Designing a minibinder against a DUF4268 domain-containing protein

This site on a DUF4268 domain-containing protein from Odoribacter poses a mixed chemical problem. Leucine, valine, isoleucine and tryptophan side chains lie among lysines and polar loops, so a binder has to cover greasy surface while accommodating positive charge and groups that would otherwise hydrogen-bond to water. All structures and outcomes here are computed predictions, untested by experiment.

Target sequence: MWSKEEAKELKINFWNGFKRYCSKHKIYRKWVLTGVKIKSTQLKFYADEQKALVLFQIDHKNDLRRYEIYECFQSYRKLMAADCGEDLHWDEDYLGMGERPLSVIYFELKDVNLYHPADWDKIYAFFAEKMPLLEQAYWEYRDLINERIKNS

Starting binder, 63 residues: MTEEEFNQDFAELKELFNDYKEDQGFDDDKEALAAFAEAHSEFFADKDGKALLAALEQYLKSQ

In the starting model, binder helix 1 lays L13 and L16 against target L33, while its D9 and D19 pair with target K30 and K37. Binder D23 and Q24 reach the loops around target S40 and H60. Helix 2 meets target W15, L33, Q42 and K44, and the following loop and helix 3 face the target helix bearing I12, N16 and K19.

The first variant combines F26Y in the loop after helix 1, H40Y in helix 2 and K50M in helix 3, and is predicted to bind better than the start. Binder Y26 rests against target K61, where phenylalanine had no lasting contact. Binder Y40 keeps the histidine's contact with target Q42 and adds V32, while binder M50 offers target I12 an uncharged, greasy neighbour in place of lysine. Each plausibly improves packing, but their contributions cannot be separated. All three are carried forward as the running best.

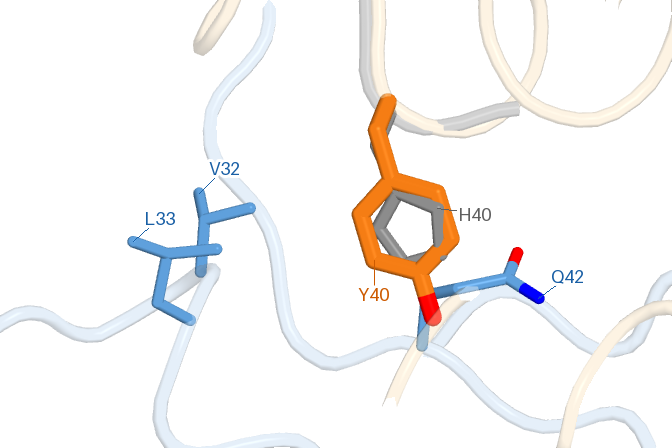
H40Y beside target V32, L33 and Q42, with the old side chain gray, the new one orange and target residues blue. The close-ups each come from a single predicted structure, whose polar contacts are dashed; the description keeps to bonds found in a majority of the models.

D23L, in helix 1, is expected to hurt badly. The aspartate lies against target K39, hydrogen-bonds to the side chain and backbone of target S40, and bonds through its own backbone to target H60. With leucine, the binder cannot be placed reliably. A side chain unable to accept hydrogen bonds probably leaves this polar loop unsatisfied, and the change is dropped.

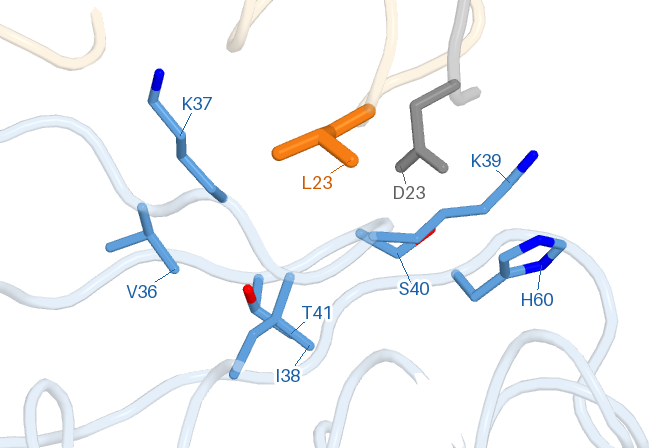
D23L beside target residues V36 to T41 and H60.

D9N, earlier in helix 1, is predicted to be neutral. Asparagine keeps the contact with target L33 but gives up the salt bridge to target K30, which suggests that this charge pair adds little. The running best keeps D9.

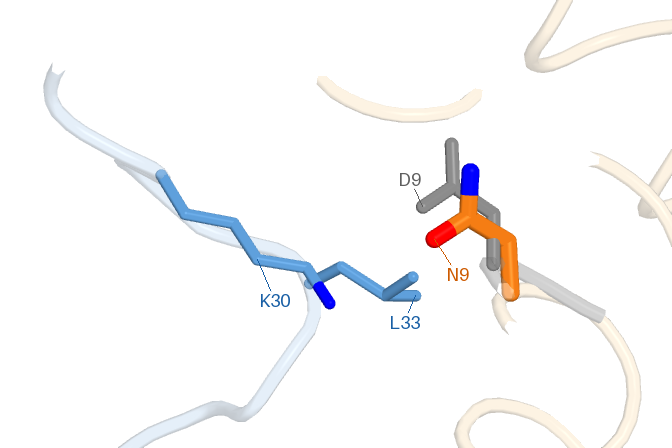
D9N with target K30 and L33.

A variant with L16Y and Q24K in helix 1 and E42L in helix 2 is expected to be a much weaker binder. In the running best, L16 touches target L33, and binder Q24 lies against target H60 while bonding to the backbone of D59 and K61. Binder E42 pairs with target K44 and contacts W15 and F45. The variant has no dependable bound arrangement and is set aside. Removing an acid and adding a lysine near target lysines may be unfavorable, but no single change can be blamed.

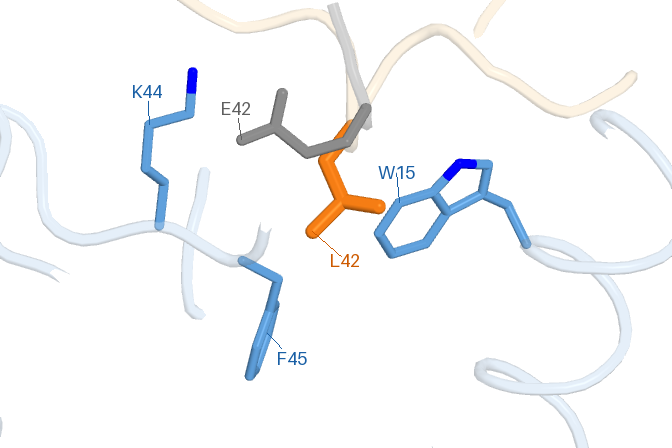
E42L with target W15, K44 and F45, the variant overlaid on the earlier design's pose.

Together, M1F at the N terminus, E12V in helix 1 and D46E in the loop before helix 3 are predicted to be strongly deleterious. Binder position 1 still has no steady partner, and V12 settles against target L33, which the glutamate only grazed. Binder E46 keeps target W15 and adds N16 and a salt bridge to K19. Elsewhere, binder E15 pairs with target K37, but binder Y26 and M50 lose target K61 and I12. Those losses may outweigh the gains, though their cause is unresolved. None of the changes is kept.

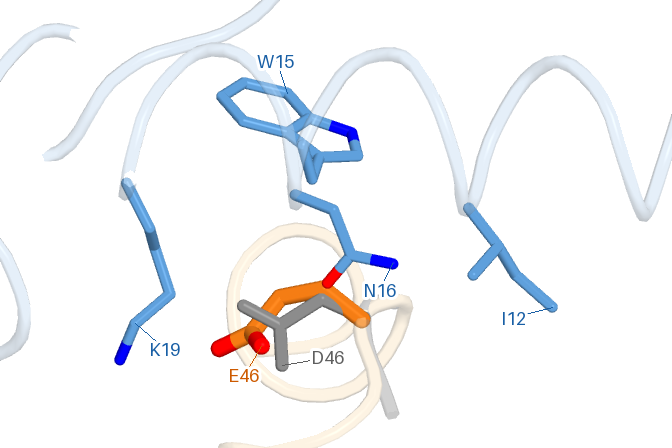
D46E with target I12, W15, N16 and K19.

Combining M1Q with the helix 2 changes Y40F and A45D is also expected to hurt greatly. Binder position 1 again finds no partner, and F40 retains target Q42 but loses V32. Binder D45 trades the alanine's contact with target W15 for a salt bridge to target K11. Binder D46 also leaves target W15, and binder E42 leaves target F45. The new charge pair appears a poor exchange for this packing, although the changes are not isolated. The running best stands.

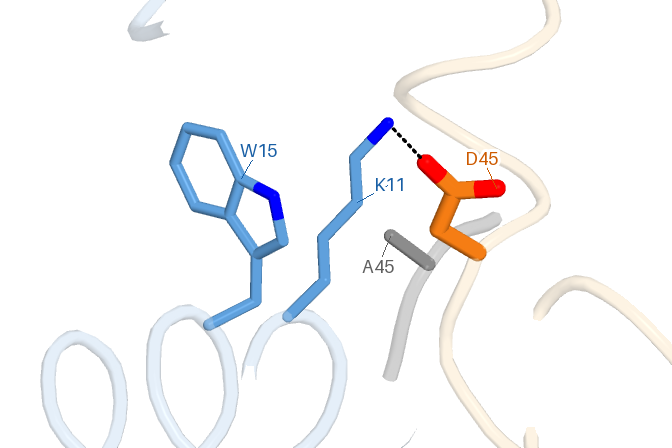
A45D with target K11 and W15.

With A39Y alone, in helix 2, the design is predicted to bind far worse. The alanine's backbone hydrogen-bonds to target K44, whereas tyrosine engages target S40, Q42 and D59 instead. Binder Y26 loses target K61, and binder E42 loses target F45. The large ring probably shifts how the helix sits, making local contacts at the expense of others, so alanine stays.

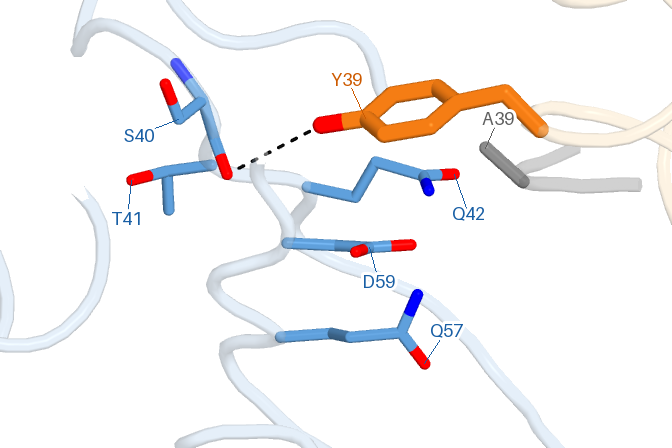
A39Y among target S40, T41, Q42, Q57 and D59.

K47S, at the start of helix 3, is expected to help. Lysine only brushes target I12 and N16, while serine hydrogen-bonds to N16 through both its side chain and its backbone. A short polar group seems better matched to this nearby amide than a long, flexible cation. S47 joins the running best.

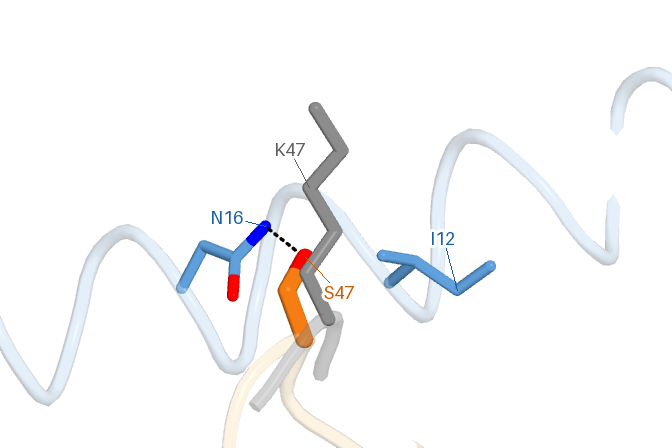
K47S with target I12 and N16.

Next door, D48E is predicted to make little difference. Both acids form a salt bridge with target K19. The longer glutamate also lies along that lysine, without evident benefit, and binder D48 is retained.

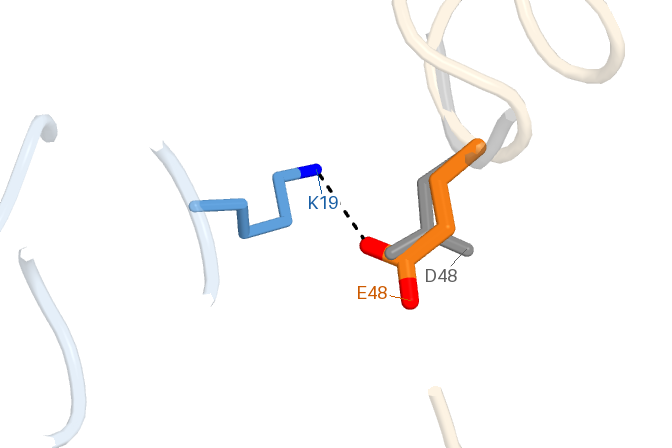
D48E with target K19.

The helix 1 variant L16M is predicted to bind about as well as the running best. In this comparison leucine only skims target V32, while methionine contacts target G35, and the backbone of binder A39 gains a hydrogen bond to target Q57. Either hydrophobic side chain seems acceptable, and leucine stays.

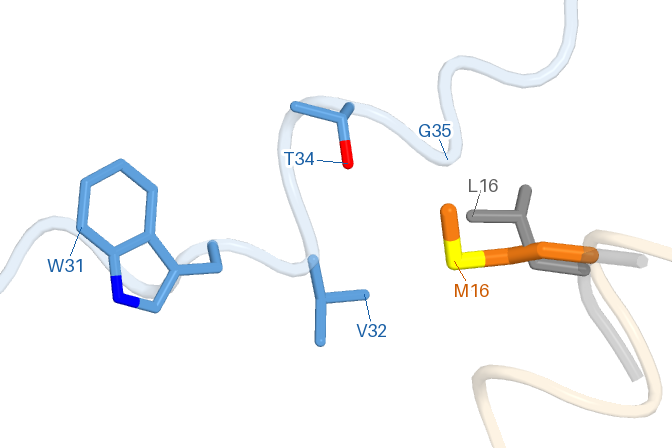
L16M with target W31, V32, T34 and G35.

D23K is predicted to be highly deleterious. The aspartate's hydrogen bonds to target S40 and H60 disappear, and lysine makes only glancing contact with target K37 through S40. Neighbouring binder Q24 and G25 also lose contacts with target H60 and K61. Repulsion from target lysines may contribute, but uncharged leucine fares badly here too, so the likelier shared cause is loss of a compact hydrogen-bond acceptor. Aspartate is kept.

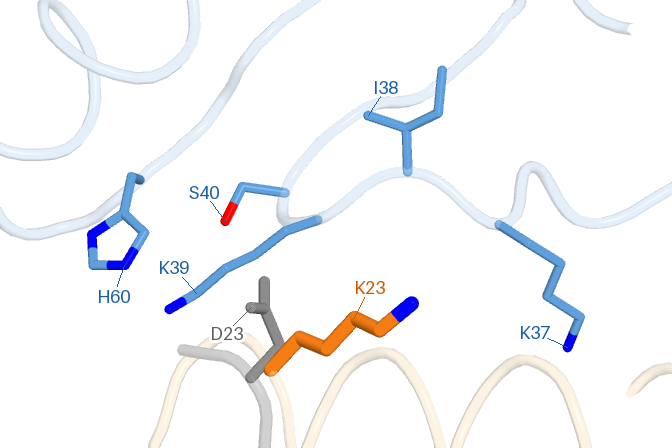
D23K with target K37, I38, K39, S40 and H60.

D46G, in the loop before helix 3, is expected to give a stronger binder. The aspartate contacts target W15 and N16 and pairs with K19, whereas glycine hardly touches the target. Binder D48 now lies against target K19, while binder E42 loses target F45. The contacts alone do not explain the gain; glycine may ease the turn or relieve crowding between nearby acids. G46 is carried forward.

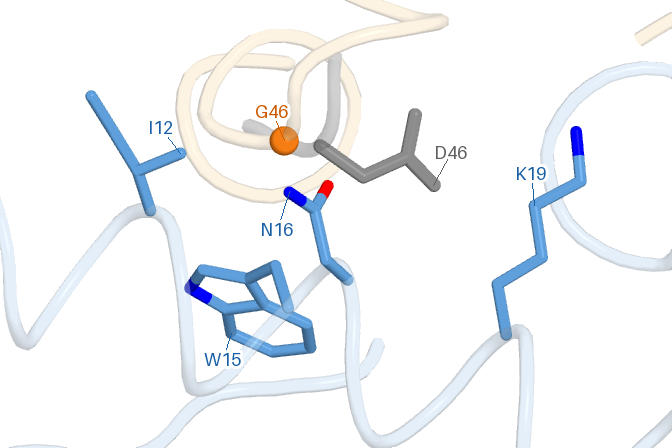
D46G with target I12, W15, N16 and K19.

In helix 2, F43Q is expected to hurt severely. Phenylalanine covers target V32 and L33, but glutamine keeps only V32, and binder E12, L13 and L16 all lose target L33 as well. The ring appears to organize a hydrophobic cluster shared between helices 1 and 2, and it is retained.

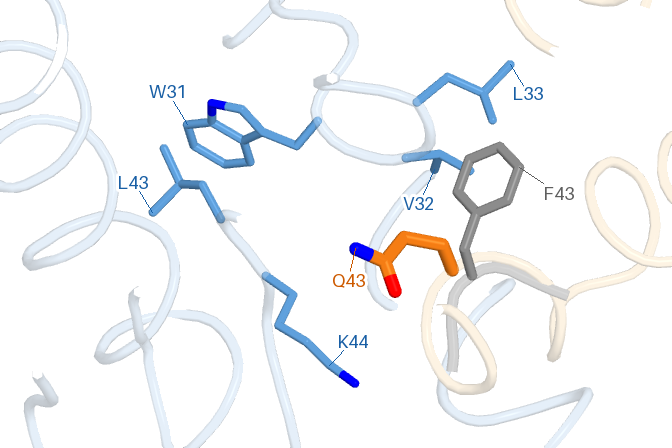
F43Q with target W31, V32, L33, L43 and K44.

K30E, in the binder's helix 2, is predicted to be neutral. Neither side chain has a persistent target contact, which probably explains why reversing the charge matters so little. The change is not kept.

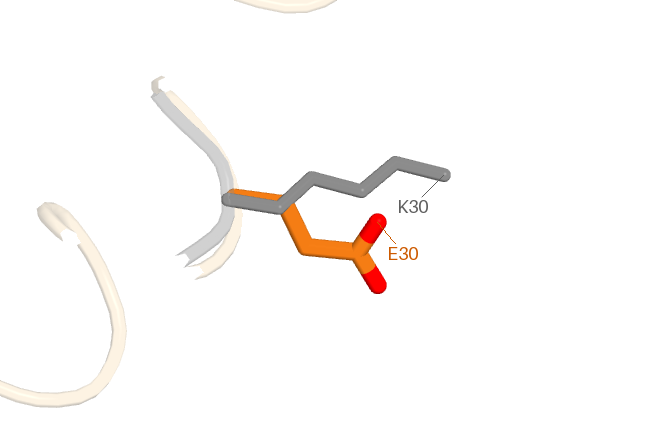
Binder K30E, with no target residue close enough to draw.

Another charge reversal, E12K in helix 1, is expected neither to help nor to hurt. Lysine preserves the contact with target L33 but loses the salt bridge to target K30, which pairs with binder E5 instead. That exchange may compensate for the loss. The running best keeps E12.

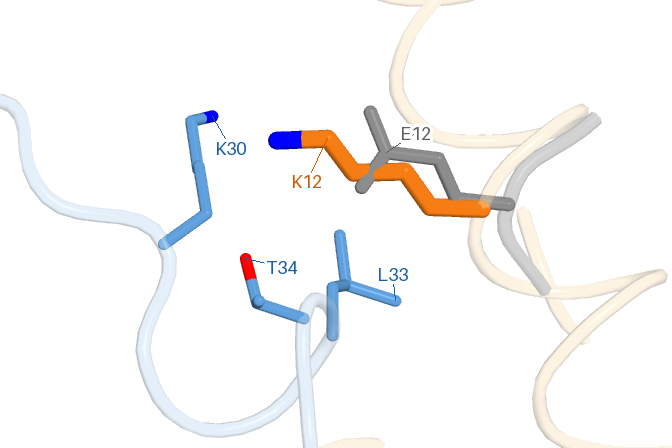
E12K with target K30, L33 and T34.

The loop variant G46N is predicted to bind worse. Asparagine rests against target W15 and N16, which glycine scarcely reaches, yet binder E12 loses target L33, binder D19 loses its salt bridge to target K37, and binder D48 no longer lies along target K19. As with aspartate, a side chain here may compromise the wider fit, and negative charge cannot be the whole explanation. Glycine stays.

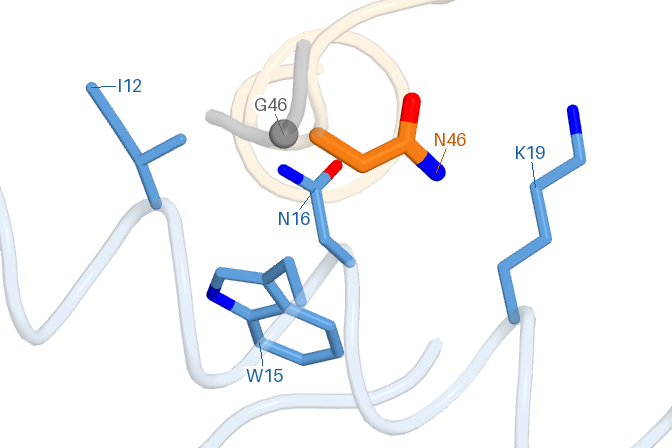
G46N with target I12, W15, N16 and K19.

A variant combining D9E and Q24V in helix 1 with F43K in helix 2 is expected to be a far weaker binder. No trustworthy pose emerges, so only the old contacts are informative: binder D9 with target K30 and L33, binder Q24 with target D59 to K61, and binder F43 with target V32 and L33. Valine cannot form glutamine's side-chain hydrogen bonds, and lysine brings charge to a greasy patch. F43Q makes the lost ring a reasonable suspect, without isolating it here. The variant is discarded.

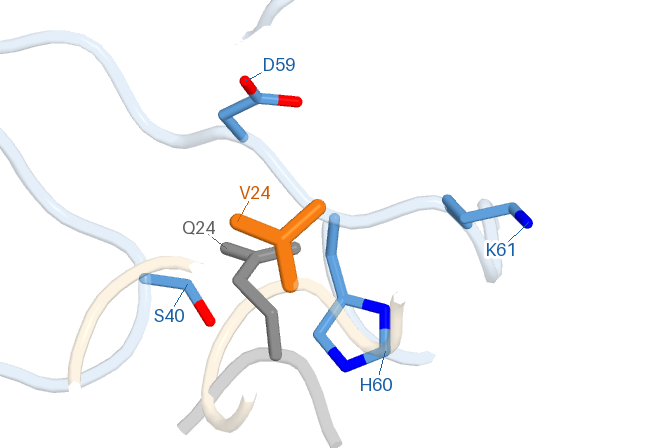
Q24V with target S40, D59, H60 and K61.

The best design overall carries F26Y, H40Y, D46G, K47S and K50M. It is predicted to bind far better than the start, and its interface is modelled with confidence.

Final sequence: MTEEEFNQDFAELKELFNDYKEDQGYDDDKEALAAFAEAYSEFFAGSDGMALLAALEQYLKSQ

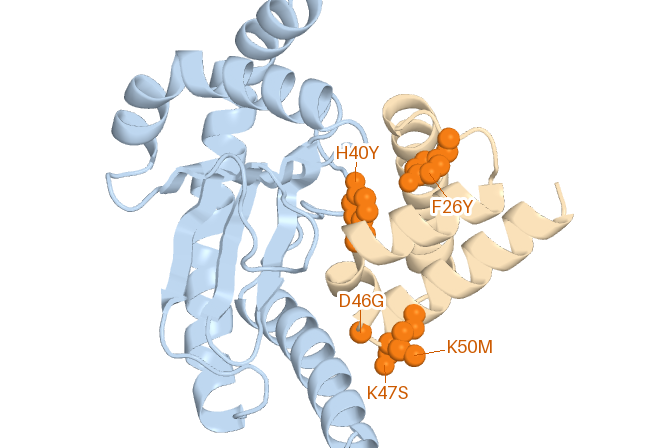
The whole final complex, with the target pale blue, the binder pale orange and side chains that differ from the start as orange spheres.

Against this target, the predictions favor a binder with a polar anchor and a hydrophobic one: aspartate at binder position 23 for the loop around target S40, and phenylalanine at position 43 for target V32 and L33, supported by greasy side chains at binder positions 13 and 16. They also favor small residues at close approaches, namely alanine at binder position 39, glycine at 46 and a serine at 47 that bonds to target N16. Binder Y26, Y40 and M50 are supported as a group, while the case for keeping Q24, E42 and A45 rests on their contacts and on combined changes.

Charge appears negotiable at binder positions 9, 12 and 30, and either acid at 48 suits target K19. The predictions argue against leucine or lysine at binder position 23, a polar replacement at 43 and added bulk at 39 or 46, where new local contacts can come at the cost of the fit elsewhere.